# Designing a minibinder against a hemipteran GTP cyclohydrolase 1 feedback regulatory protein

The target is GTP cyclohydrolase 1 feedback regulatory protein from Hemiptera.

Target sequence: MVEENVYVAVKASLHASETSVFGLDKDELSALSKRFAISPEVINGYSLKSNPISVINSLSELGYKVVCSSGEAEIVWTLRRTFMRPLIDSPTNGATTTSDKGEPTTN

Starting binder: SNNMSEEERRKMLKEELEALEKELEELEEKEEYVEKNYDPKDPEVKELLEEIDLMMSDVEIQIIRVLWELR

Here is the predicted structure of the unmutated complex.
């Protein structure tokens, strides 16, 4: 079994009414856009018009868990979603097509 | 084996996915019906459309989770 991890980051002051989120894919953003007003903010990030705890709770519904946080005036939470994928055990080596970096198949 | 084989787990997940996709389609049809038959400027209609949007978001989130579990 191969463990795969996907990370997102959430940034806001604790009492903010807007929260920055980084690393969501298009499907995740589409689903959340019905729940939160979302706008582009900066490179690879979006602003959700909600407090950071509500945003984190919604990310928890997607399967993300908080792994660490840092900051004082503004806090950054790092969240991770983990899933297990079986190794492909065939004439084609599983390491060739199942890399999280998309490495080419050599078998 | 454990309580459920990997094959049985994937079958249950695929059945759940089909049910969720049907539920999403039904919500989309309900939203379209409301938009066509009622005034969207009416505050009560606007609140209903927002409630339907929230229900669709909940279903879409579950679809995303199930697709991840099927990877």
């Amino acid at each position: 079994m191969v463990e795969e991890n996907v990370y997102v980051a959430v940034k806001a002051s604790l009492h903010a009414s807007e929260t920055s989120v980084f690393g969501l894919d298009k499907d995740e953003l589409s689903a959340l856009s019905k729940r939160f007003a979302i706008s582009p903010e900066v490179i690879n990030g979006y602003s959700l018009k909600s407090n950071p705890i509500s945003v984190i709770n919604s990310l928890s519904e997607l399967g993300y868990k908080v792994v660490c946080s840092s900051g004082e005036a503004e806090i950054v939470w790092t969240l991770r979603r983990t899933f297990m994928r079986p190794l492909i055990d065939s004439p084609t080596n599983g390491a060739t097509t199942t890399s999280d970096k998309g490495e080419p198949t050599t078998n | 084996s454990n309580n459920m084989s990997e094959e049985e787990r994937r079958k249950m997940l695929k059945e759940e996915l089909e049910a969720l996709e049907k539920e999403l389609e039904e919500l989309e049809e309900k939203e379209e019906y409301v938009e066509k038959n009622y005034d969207p400027k009416d505050p009560e209609v606007k609140e209903l459309l927002e409630e339907i949007d929230l229900m669709m978001s909940d279903v879409e989130i579950q679809i995303i989770r199930v697709l991840w579990e099927l990877r």

All structures here, and all verdicts on whether a change helps, harms or leaves binding alone, come from computation rather than measurement.

## Trial 1: I64T

Can threonine replace isoleucine at position 64, in the binder's second helix? I64T is predicted to diminish binding sharply. I64 rests against the target's D27, E28 and L62, whereas the variant cannot be placed reliably. Threonine, smaller and more polar, probably covers L62 and the carbon stems of those acids poorly. The starting design remains the incumbent, the best so far.

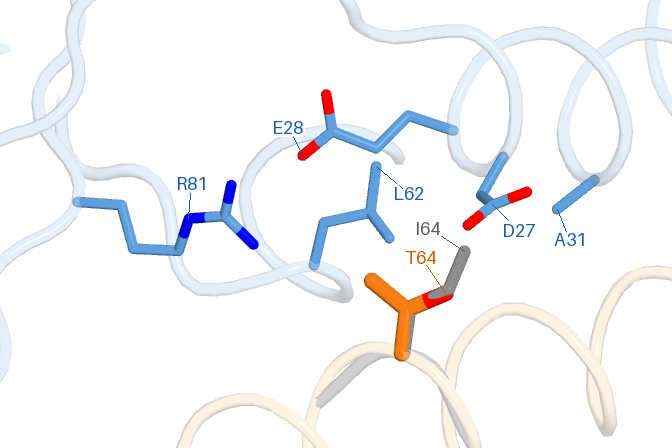
I64T overlaid on the earlier pose near target D27, E28 and L62, with the old side chain gray, the new one orange and target residues blue. These views use one predicted model apiece and draw its polar contacts as dashes; the text counts only contacts that most of the models share.

## Trial 2: E50K

What does reversing a charge earlier in that helix do? E50K is expected to make a stronger binder. The glutamate has no lasting contact with the target, while the lysine donates a hydrogen bond to the backbone of target K34, a plausible source of the gain. The variant becomes the incumbent.

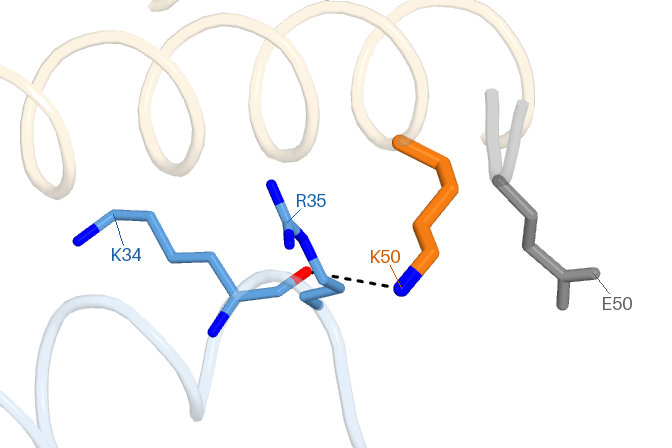
E50K beside target K34 and R35.

## Trial 3: S57V

Would valine serve in place of serine midway along the second helix? A far weaker binder is expected, and S57V is dropped. S57 hydrogen-bonds to the backbone of target A31; with valine, no dependable arrangement emerges. Valine has no hydroxyl for that bond, and its branching may crowd the site.

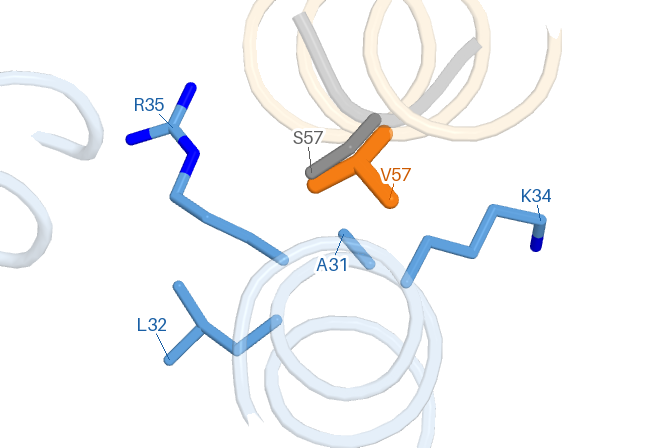
S57V overlaid on the earlier pose, with target A31, L32, K34 and R35.

## Trial 4: I64N

How does asparagine fare at binder position 64? I64N is predicted to diminish binding greatly, so isoleucine stays. Its packing against target D27, E28 and L62 again gives way to an uncertain placement. Asparagine is close to isoleucine in length, which suggests that nonpolar character matters here.

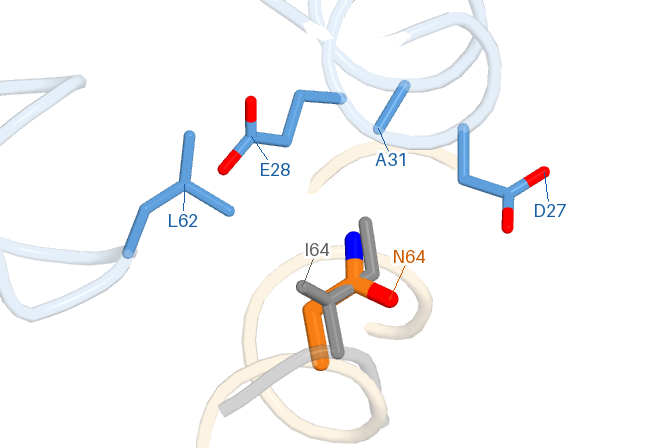
I64N overlaid on the earlier pose, with target D27, E28, A31 and L62.

## Trial 5: W68R

What if the tryptophan near the second helix's end becomes arginine? W68R is predicted to boost binding. In the incumbent, W68 lies against target L62 and R81. Arginine forms salt bridges with target D25 and E28, hydrogen-bonds to the L62 backbone and leans on E28 and R81.

These gains apparently outweigh both the nearby positive charge of R81 and the loss of binder K50's hydrogen bond to target K34. The incumbent is now E50K/W68R.

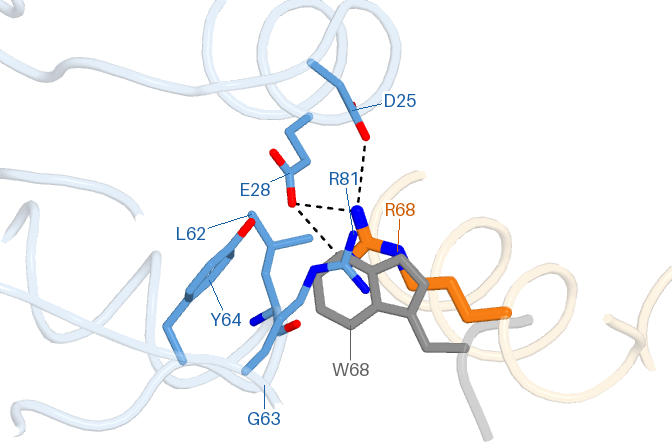
W68R among target D25, E28, L62 and R81.

## Trial 6: R68G

Does binder position 68 need a side chain at all? With R68G, the design is expected to bind far more weakly. Arginine's salt bridges and backbone bond vanish, and glycine only grazes target R81 and F83. Binder E60 also loses its hydrogen bonds to target S30 and the A31 backbone. Glycine's tendency to loosen helices may add to the cost. R68 is retained.

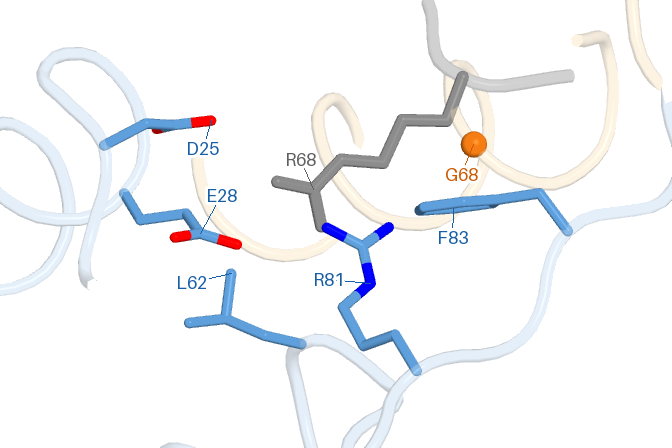
R68G with target D25, E28, R81 and F83.

## Trial 7: S57M

Might flexible methionine suit binder position 57? S57M is predicted to diminish binding severely and is set aside. Serine bonds to the target's A31 backbone and nestles against K34, while the variant's position on the target is uncertain. Together with valine, this points to a need for a small hydrogen-bond donor.

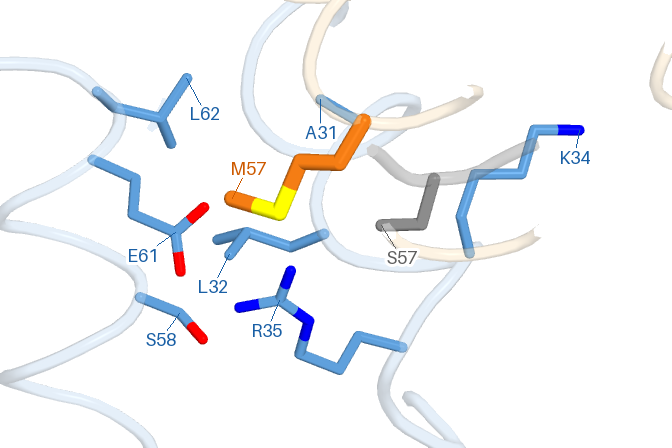
S57M near target A31, L32, K34 and R35.

## Trial 8: K50E

What happens if binder position 50 returns to glutamate? Predicted binding stays about the same. Neither residue holds a steady target contact now, since lysine's hydrogen bond disappeared when R68 arrived. The value of a change evidently can depend on the rest of the design. The incumbent keeps K50.

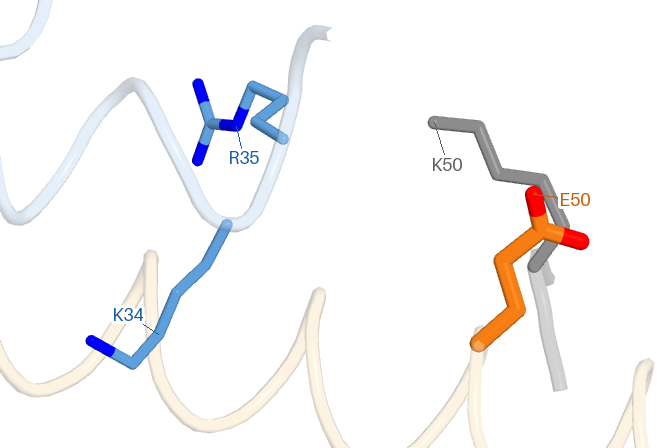
K50E beside target K34 and R35.

## Trial 9: R68N

Can neutral, polar asparagine stand in for the binder's R68? R68N is expected to give a much weaker binder and is not kept. Asparagine hydrogen-bonds to target E28 and touches R81, but lacks the salt bridges and the L62 backbone bond. Binder L54 also loses its packing against target R35, and binder E60 its hydrogen bonds to target S30 and A31. Polarity seems a poor substitute for reach and charge.

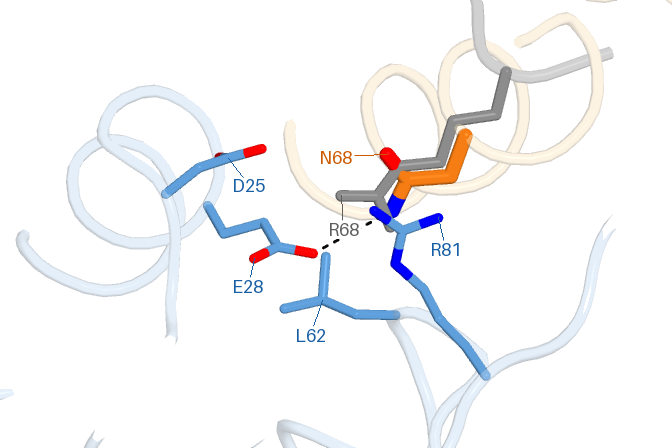
R68N with target D25, E28, L62 and R81.

## Trial 10: D53R

What comes of swapping aspartate for arginine at position 53 of the second helix? D53R is predicted to boost binding. The contacts do not explain why: aspartate sits against target K34, and arginine merely brushes it. E50K/D53R/W68R takes over as the incumbent.

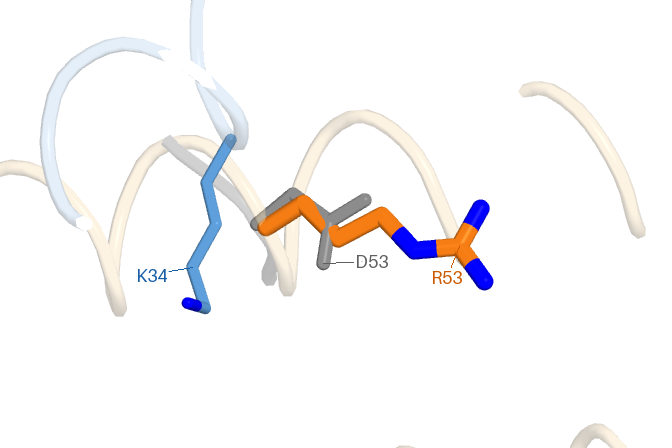
D53R next to target K34.

## Trial 11: R68W

With R53 in place, how does tryptophan do back at binder position 68? A weaker binder is expected, so the incumbent stands. Tryptophan still meets target R81 but gives up the salt bridges to D25 and E28 and the L62 backbone bond. Binder S57 also stops packing against target K34. The comparison favors arginine in both directions, probably for its polar contacts.

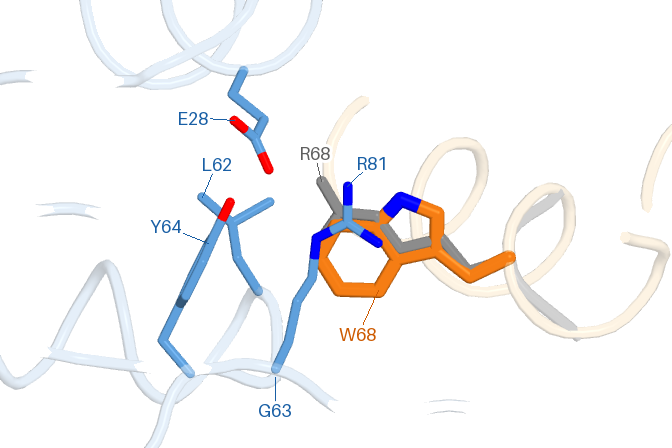
R68W near target E28, L62 and R81, with the old binder overlaid on the new pose.

## Trial 12: D58Q

Is glutamine preferable to aspartate at position 58, in the middle of the second helix? D58Q is predicted to diminish binding. D58 forms a salt bridge with target R35 while lying near the like-charged target E61; glutamine hardly contacts R35. The bridge appears to be worth more than any relief from repulsion, and D58 stays.

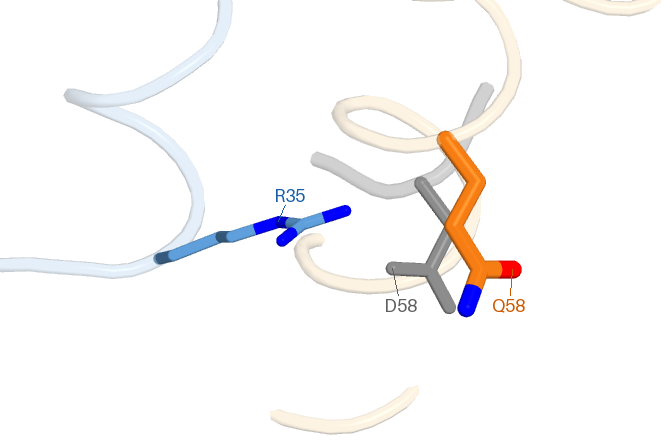
D58Q next to target R35.

## Trial 13: M56Q

And glutamine in place of the binder's nearby M56? Binding is expected to be essentially unchanged. Both side chains lie against target K34, and glutamine adds a hydrogen bond to it. That bond may gain little because it replaces bonds to water. The incumbent retains methionine.

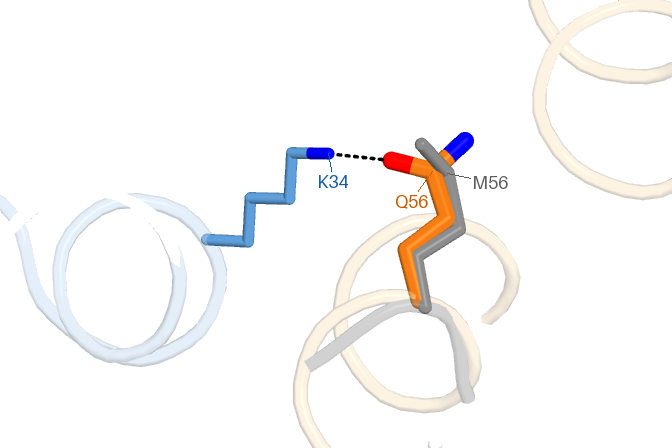
M56Q next to target K34.

## Trial 14: R71S

What if the arginine in the binder's terminal loop shrinks to serine? R71S is predicted to leave binding roughly level, although the binder shifts on the target. R71 rests on target F83, close to the positive R81, whereas serine makes no persistent contact. Lost packing and relieved repulsion may cancel. The change is not adopted.

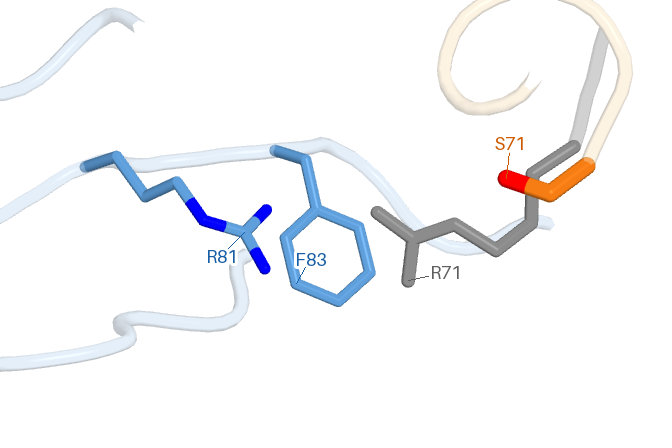
R71S with target R81 and F83.

## Trial 15: R68V

Would compact, nonpolar valine fit binder position 68? R68V is expected to be a far weaker binder, leaving the incumbent in place. Valine contacts target R81 and F83 but cannot reproduce arginine's bonds to D25, E28 and the L62 backbone. It costs more than tryptophan does, perhaps because it offers less surface and suits helices poorly.

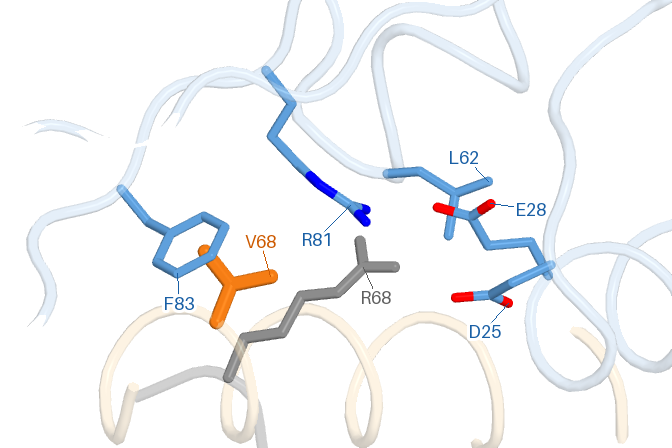
R68V among target D25, E28, L62, R81 and F83.

## Trial 16: E25K

Does a charge reversal in the binder's first helix matter? E25K makes little difference to predicted binding. Neither residue steadily engages the target, and although binder R71 loses its contact with target F83, the R71S trial suggests that contact is dispensable. The binder keeps E25.

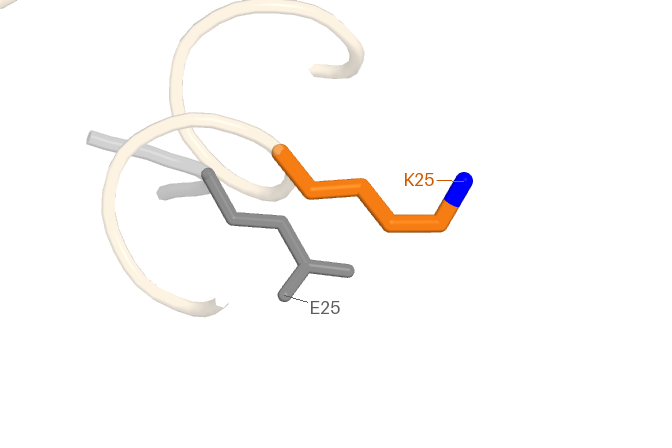
E25K, with no target residue close enough to be drawn.

## The resulting design: E50K/D53R/W68R

The best design overall carries E50K/D53R/W68R and is expected to be a far stronger binder than the start, with a confidently modelled interface.

Final sequence: SNNMSEEERRKMLKEELEALEKELEELEEKEEYVEKNYDPKDPEVKELLKEIRLMMSDVEIQIIRVLRELR

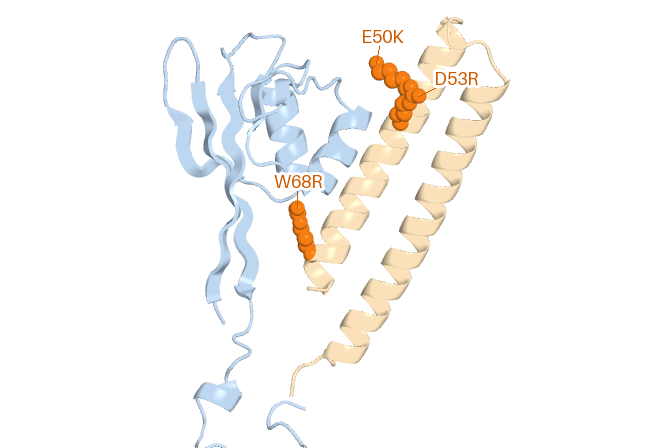
The whole final complex, with the target pale blue, the binder pale orange and the side chains changed by E50K/D53R/W68R as orange spheres.

## What does this target want from a binder?

The predictions favor an interface carried by the binder's second helix. Position 57 does best with a small serine that bonds to the target's A31 backbone, and position 58 with an acid paired to target R35. Position 64 favors nonpolar isoleucine against target D27, E28 and L62. Position 68 favors arginine, long and positive, reaching target D25, E28 and the L62 backbone.

Arginine is also preferred to aspartate at binder position 53, for unclear reasons. Binder L54, E60, I61 and R65 make modelled contacts, but no trial tests them. Positions 25, 56 and 71 tolerate the changes tried, as does 50 once R68 is present.

The predictions argue against larger nonpolar residues at 57, a neutral amide at 58, small polar residues at 64, and giving up arginine at 68, above all for something short.